The site on bacterial thymidylate kinase considered here poses a mixed chemical problem. A short strand and its neighbouring helices present backbone groups, hydrophobic side chains and charges close together, so a binder must cover the greasy patches without stranding the polar groups it buries.

The target sequence is: MSGKFIVIEGLEGAGKSSAIASVVTHLQAKGIQVETVREPGGTPLAESLRDLVKKKWEEKVSPTTELLLMYASRVQLVDNIIKPALSKNRWVIGDRHDLSSRAYQGGGRELGDELLQKIRKITLGNFTPDLTLLLDVEEKKGLERARERGELDRIEEEDLAFFQRTRQRYLNIAAKDPSIIVIDANQSMLDVHQSILRAIEEYLF

The starting binder, a nanobody, is: DVQLQESGGGLVQAGGSLRLSCAASGSISSFLNAGWWRQAPGKEREFVARIDSDGYILLADSVKGRFTISIDSAENTLALQMNRLKPEDTAVYYCFAFKGREYWGQGTQVTVSS

Backbone model:
Amino acid sequence: MSGKFIVIEGLEGAGKSSAIASVVTHLQAKGIQVETVREPGGTPLAESLRDLVKKKWEEKVSPTTELLLMYASRVQLVDNIIKPALSKNRWVIGDRHDLSSRAYQGGGRELGDELLQKIRKITLGNFTPDLTLLLDVEEKKGLERARERGELDRIEEEDLAFFQRTRQRYLNIAAKDPSIIVIDANQSMLDVHQSILRAIEEYLF
Amino acid sequence: DVQLQESGGGLVQAGGSLRLSCAASGSISSFLNAGWWRQAPGKEREFVARIDSDGYILLADSVKGRFTISIDSAENTLALQMNRLKPEDTAVYYCFAFKGREYWGQGTQVTVSS
Repeated sequence: MSGKFIVIEGLEGAGKSSAIASVVTHLQAKGIQVETVREPGGTPLAESLRDLVKKKWEEKVSPTTELLLMYASRVQLVDNIIKPALSKNRWVIGDRHDLSSRAYQGGGRELGDELLQKIRKITLGNFTPDLTLLLDVEEKKGLERARERGELDRIEEEDLAFFQRTRQRYLNIAAKDPSIIVIDANQSMLDVHQSILRAIEEYLF
Repeated sequence: DVQLQESGGGLVQAGGSLRLSCAASGSISSFLNAGWWRQAPGKEREFVARIDSDGYILLADSVKGRFTISIDSAENTLALQMNRLKPEDTAVYYCFAFKGREYWGQGTQVTVSS
């Protein structure tokens, strides 16, 4: 019996950290062994790649370079942490996964879907989450919340249009993929958490 | 096993309205999402509308402002209200629901005449 891979997605400021904590607490109360991961990151090499992606550079970072760094980090995490945990009947709660690249690089950076499909096939094959929860927040509200938490990284400094394209790509993908459940993250934190837990109960229990 | 049964299809003039209904053998509110897809002759099946378990609604761009999706918990049905119908809306409409796997209805024909 293998564990379940659940991913929390959304723009910055959507409330992913508190949502993940709520999910972990809920699953642990059911006696489920749970691991959490974040992307980019989650292994020593993947954390170094995270630093390179988020760092502000004196040069312009090519969108394709950004994409490749994201996938390098993702492959490292999937191969060394996620798949081994699942095979030992541990559930994995991911803070972002492949959908983030489809939204941010595919939509926000306007790389389109064709390039991402090719890279995804080479790197991940048929590996996909069991359930994805997309926390949908209005892009201005999400950015305001992110600024209240501290200094912005290179991606967070992008203009509003970038985040609008990213959000639209998230929603367009979700419409056609029933395993991606959209949660209105403009509601209160309590209501968001209740919606997330209901979706997990309806899907997995 | 869950069974889905569509009704309400038919022939209508352009500009008219139809209301599709989908009855489920299990509780429709227990699905993670439910919705409608359609398939015109010679084309691939395309997304129309979806409502998620918490009420979040997704609509295809081609039907925004014209179609409304809802769940009637008392009648245990999923509905699609289609207004200002166009000839290009002509298709077989399929009820769809998801809970760990996909469930599909048999389809109902909607034909919009000029």

None of these binders has been made or assayed, and all structures and outcomes are computed. Numbering is sequential along each chain and follows no antibody scheme; residues cited from 136 upward are the target's, and lower numbers are the binder's. Each trial modifies, and is compared with, the best design so far, called the template.

Trial 1 combines L32Y, N33V and K99Y, and versus the template this variant is predicted to be much the weaker binder. In the template's CDR1, Leu32 rests against target Ile181, Ala199, Glu202 and Tyr203, and Asn33 hydrogen-bonds to the Pro178 backbone. Lys99 in CDR3 only grazes Glu202. The variant cannot be placed reliably, so no single substitution can be blamed.

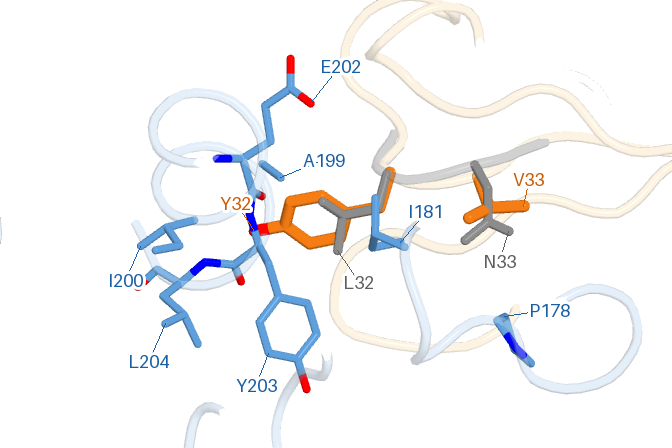
L32Y and N33V are overlaid on the template's pose near target Pro178, Ile181 and Tyr203, with old side chains gray, new ones orange and target residues blue. In every panel, a dashed line is a polar contact in that particular model; a bond that most other predictions lack is treated as absent in the text.

Trial 2 makes S30R, L32V and S53N, which are strongly detrimental as far as modelled binding goes. Arg30 gains a salt bridge to target Glu202, but the smaller Val32 loses Ile181 and Ala199. In CDR2, Asn53 trades serine's hydrogen bond to Glu202 for bonds to the Ser195 backbone and Tyr203, while Asn33 stops resting on Pro178. The new polar contacts apparently fail to repay these losses.

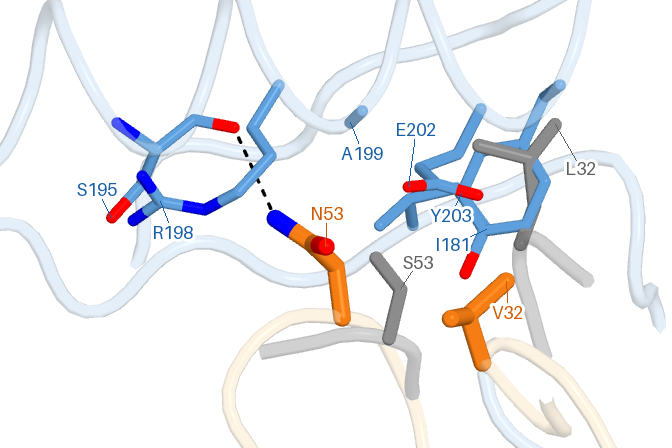
L32V and S53N are shown near target Ile181, Glu202 and Tyr203, with the old binder overlaid on the new pose.

Trial 3 makes D52E in CDR2, which is predicted to bind better than the template. Glu52 keeps the hydrogen bond to the backbone of target Val182 and shifts its packing from Ile181 to Val182. Elsewhere, Asp54 gains hydrogen bonds to Gln187 and the Asp184 backbone, and the Ser29 backbone bonds to Arg198. The extra methylene may let the loop settle more comfortably along the strand. D52E is carried forward.

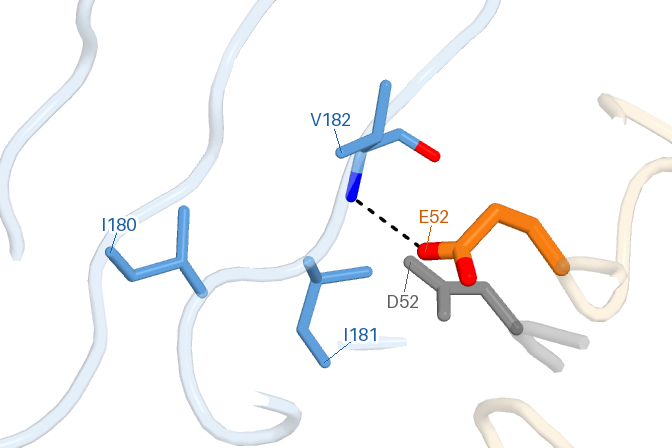
D52E is shown beside target Ile180, Ile181 and Val182.

Trial 4 combines L32I, N33L and D54K, and versus the template this is expected to be the stronger binder. Ile32 retains target Glu202 and Tyr203 but leaves Ile181 and Ala199, and Leu33 covers Pro178 without asparagine's hydrogen bond. Lys54 exchanges the bonds to Asp184 and Gln187 for one to the Val182 backbone and contact with Ser195. Removing a carboxylate near Asp184 could help, as could a greasier partner for proline, but neither effect is isolated. All three substitutions enter the template.

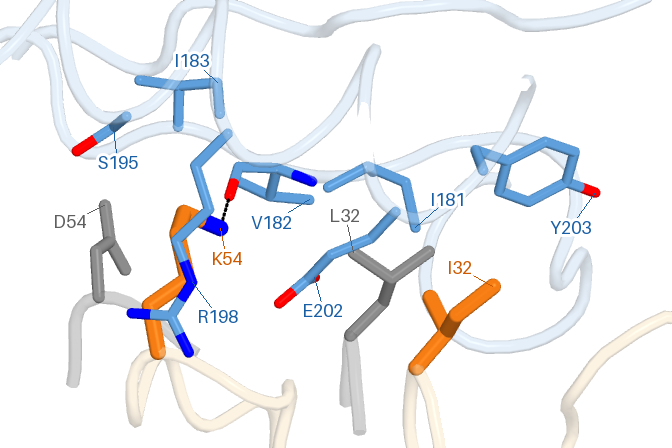
D54K and L32I are shown with target Val182, Ser195, Glu202 and Tyr203.

Trial 5 makes I32Y, R50K and Y56T, a set that is highly detrimental to predicted binding. In the template's CDR2, Arg50 hydrogen-bonds to the backbone of target Ala174, Asp177 and Ile180, while Tyr56 bonds to Asp136 and lies over Val182 and Asp184. Lysine lacks arginine's broad array of donors, and threonine lacks tyrosine's reach. Either could matter, as could added bulk at position 32, but there is no dependable pose to consult.

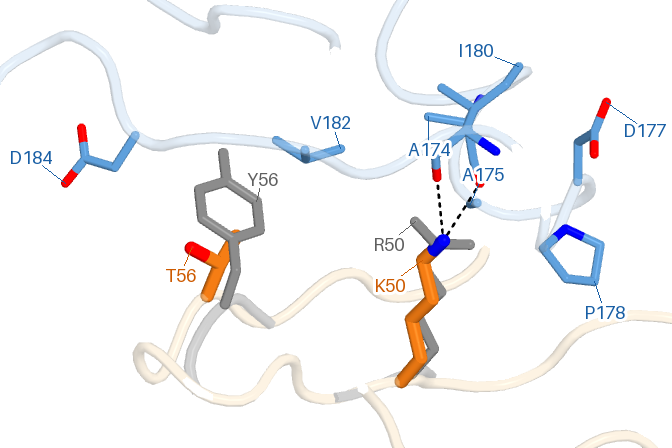
R50K and Y56T are shown with target Ala174, Asp177, Ile180, Val182 and Asp184.

Trial 6 brings together R50L, S53G and F98Y, and relative to the template it is computed to bind far worse. Leucine cannot supply Arg50's bonds to the target backbone, and glycine removes the hydroxyl that meets Glu202. Phe98 in CDR3, which lies against Pro178 and Tyr203, acquires a hydroxyl. Lost hydrogen bonding is a plausible cause, although the variant's placement is too uncertain to confirm it.

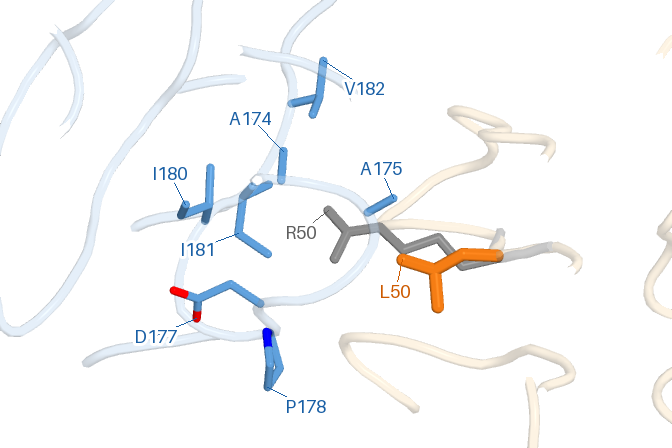
R50L is overlaid on the template's pose near target Ala174, Asp177 and Ile180.

Trial 7 makes K54R, giving what is predicted to be about as good a binder as the template. Arg54 keeps target Ser195, loses the bond to the Val182 backbone and reaches Arg198. That bond therefore seems replaceable, and the template keeps lysine.

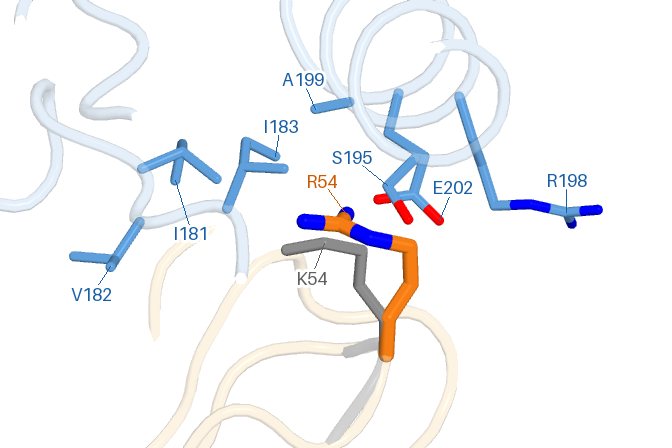
K54R is shown with target Val182, Ser195 and Arg198.

Trial 8 combines L33F, E52S and S53L, which are severely detrimental to modelled binding. The set enlarges the side chain on target Pro178, shortens the one bonded to Val182 and removes the hydroxyl bonded to Glu202. No reliable pose emerges, leaving crowding and lost hydrogen bonds as possible explanations.

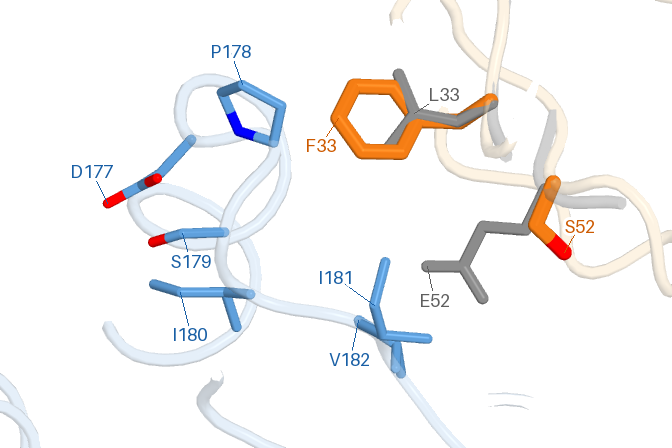
L33F and E52S are overlaid on the template's pose near target Pro178, Ile181 and Val182.

Trial 9 makes Y56W, which is expected to bind far worse than the template. The pose shifts, and Trp56 leaves tyrosine's partners for a patch including target Ile181, Ile183 and Tyr203, with a hydrogen bond to Glu202. Glu52 loses its bond to the Val182 backbone. The indole may be too large for the original seat, and its extensive new contacts do not appear to compensate.

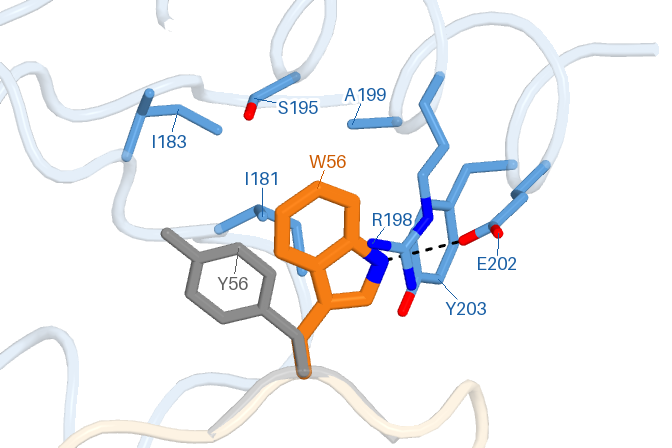
Y56W is shown near target Ile181, Ile183, Glu202 and Tyr203, with the old binder overlaid on the new pose.

Trial 10 combines R50K, Y56H and L58F, and versus the template the variant is predicted to be a much weaker binder. It alters the arginine bonded to the target backbone, the ring over Val182, and the CDR2 leucine touching Leu171 and Ala175. With no trustworthy pose, their contributions cannot be separated.

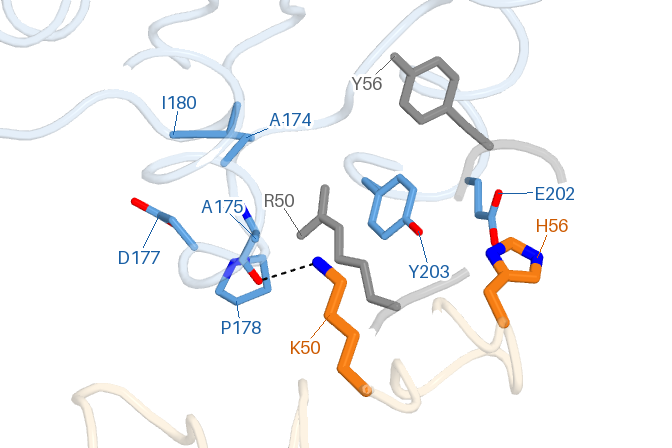
R50K and Y56H are shown with target Ala174, Asp177, Ile180, Glu202 and Tyr203.

Trial 11 makes L58M, which is essentially neutral for computed binding. Met58 keeps target Ala175 and exchanges Leu171 for Val182, while Lys54 gains contact with Arg198. One hydrophobic contact seems to stand in for another, and Leu58 stays.

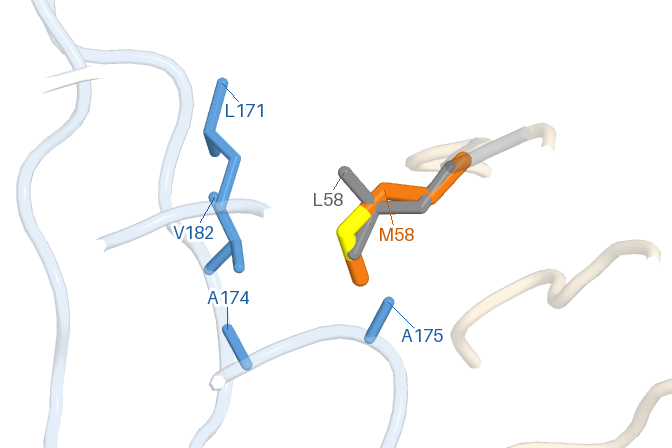
L58M is shown with target Leu171, Ala175 and Val182.

Trial 12 makes E52N, which is predicted to bind far worse than the template. In a shifted pose, Asn52 bonds to target Tyr203 instead of the Val182 backbone, and Arg50 loses its bond to Asp177. Aspartate, of similar length, reaches Val182 in the starting design, so loss of the carboxylate may matter beyond the shortening.

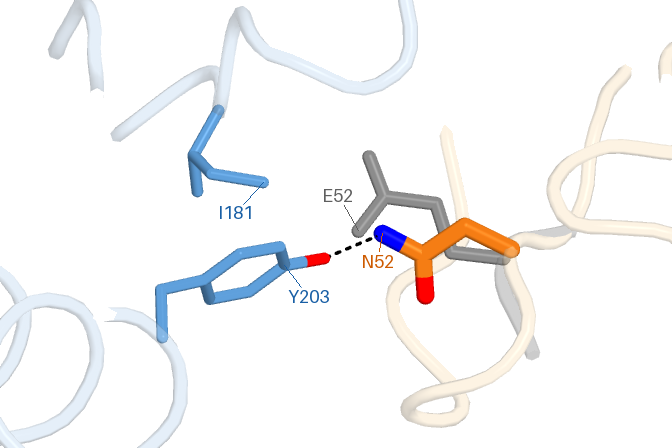
E52N is shown near target Ile181 and Tyr203, with the old binder overlaid on the new pose.

Trial 13 makes Y56S, and versus the template this is modelled as much the weaker binder. No pose can be assigned with confidence. Serine keeps a hydroxyl but is presumably too short to reach target Asp136 or cover Val182 and Asp184.

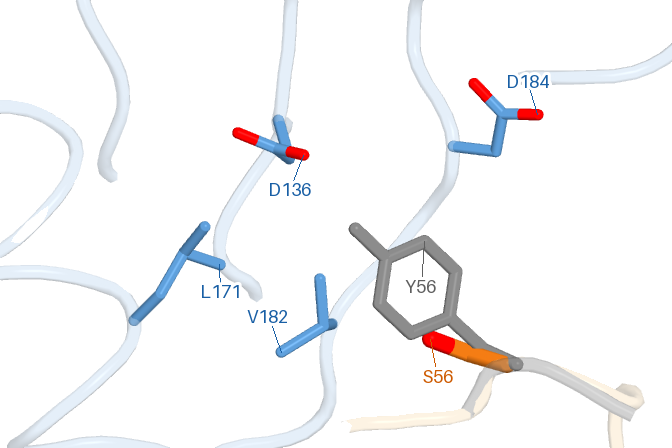
Y56S is overlaid on the template's pose near target Asp136, Val182 and Asp184.

Trial 14 makes Y56R, which is strongly detrimental to predicted binding. A cation might seem suited to target Asp136 and Asp184, yet the binder adopts a different pose. There Arg56 touches Ile181 and forms a salt bridge with Glu202, close to the like charge of Arg198. The original seat may need a less polar occupant.

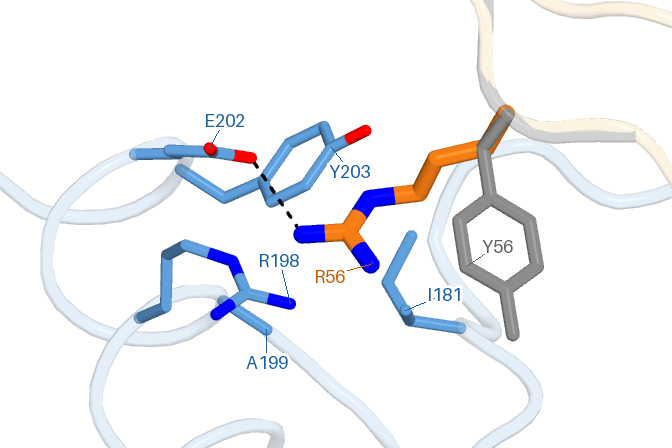
Y56R is shown near target Ile181, Arg198 and Glu202, with the old binder overlaid on the new pose.

Trial 15 makes L58I, which is expected to bind about as well as the template. Ile58 holds target Ala175 and trades Leu171 for Ala174, suggesting that this helix face accepts several aliphatic shapes. The template is unchanged.

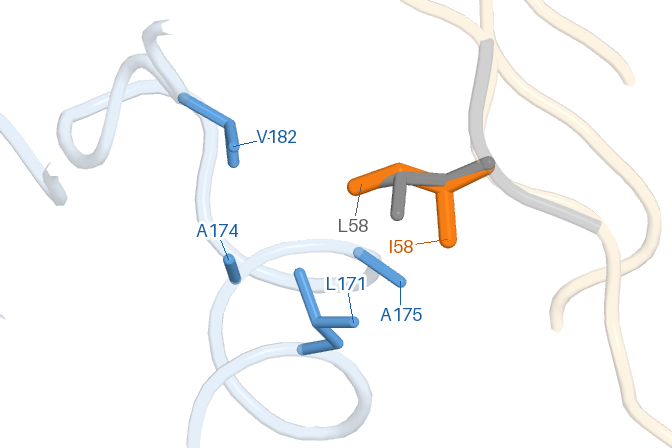
L58I is shown with target Leu171, Ala174 and Ala175.

Trial 16 makes Y56L, and versus the template it is predicted to be a roughly equal binder. Leu56 loses the hydrogen bond to target Asp136 but still covers Val182 and Asp184. Set beside serine, arginine and tryptophan, this suggests that a moderately sized hydrophobic surface matters more here than the hydroxyl. Tyr56 is retained.

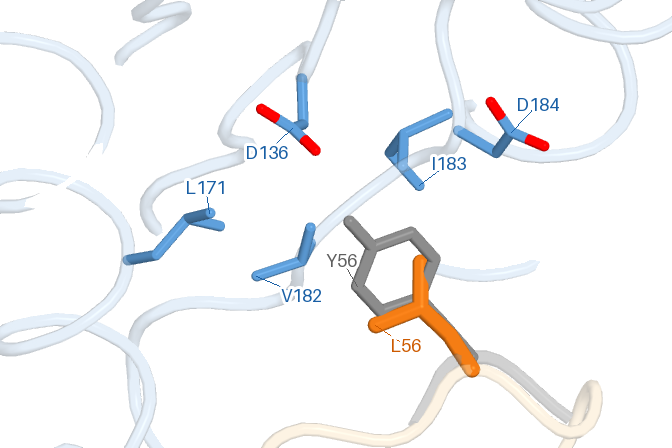
Y56L is shown with target Asp136, Val182 and Asp184.

The best design overall comes from trial 4 and carries L32I, N33L, D52E and D54K. It is predicted to bind far better than the starting nanobody, and its interface is modelled with confidence.

Its sequence is: DVQLQESGGGLVQAGGSLRLSCAASGSISSFILAGWWRQAPGKEREFVARIESKGYILLADSVKGRFTISIDSAENTLALQMNRLKPEDTAVYYCFAFKGREYWGQGTQVTVSS

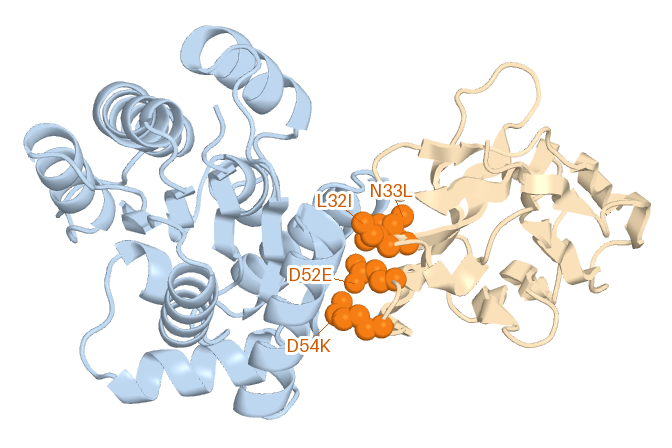
The final complex has the target in pale blue and the binder in pale orange, with L32I, N33L, D52E and D54K as orange spheres.

The predictions favor a binder whose CDR2 engages the target's backbone and covers the hydrophobic surface beside it. The clearest preferences are glutamate at position 52, bonded to the Val182 backbone, and tyrosine or leucine at 56, lying over Val182 and Asp184. Arg50 and Ser53 are worth keeping for their hydrogen bonds, although they are only ever replaced alongside other residues. Position 54 accepts lysine or arginine, and 58 accepts leucine, methionine or isoleucine against target Ala175. Ile32, Leu33 and Phe98 give nonpolar cover around Pro178 and Tyr203, while framework Trp37 and Phe47 meet Lys176. The predictions argue against asparagine at 52 and against serine, arginine or tryptophan at 56. Aromatics at 32, 33 and 58 also deserve caution, though the evidence there comes only from combined substitutions.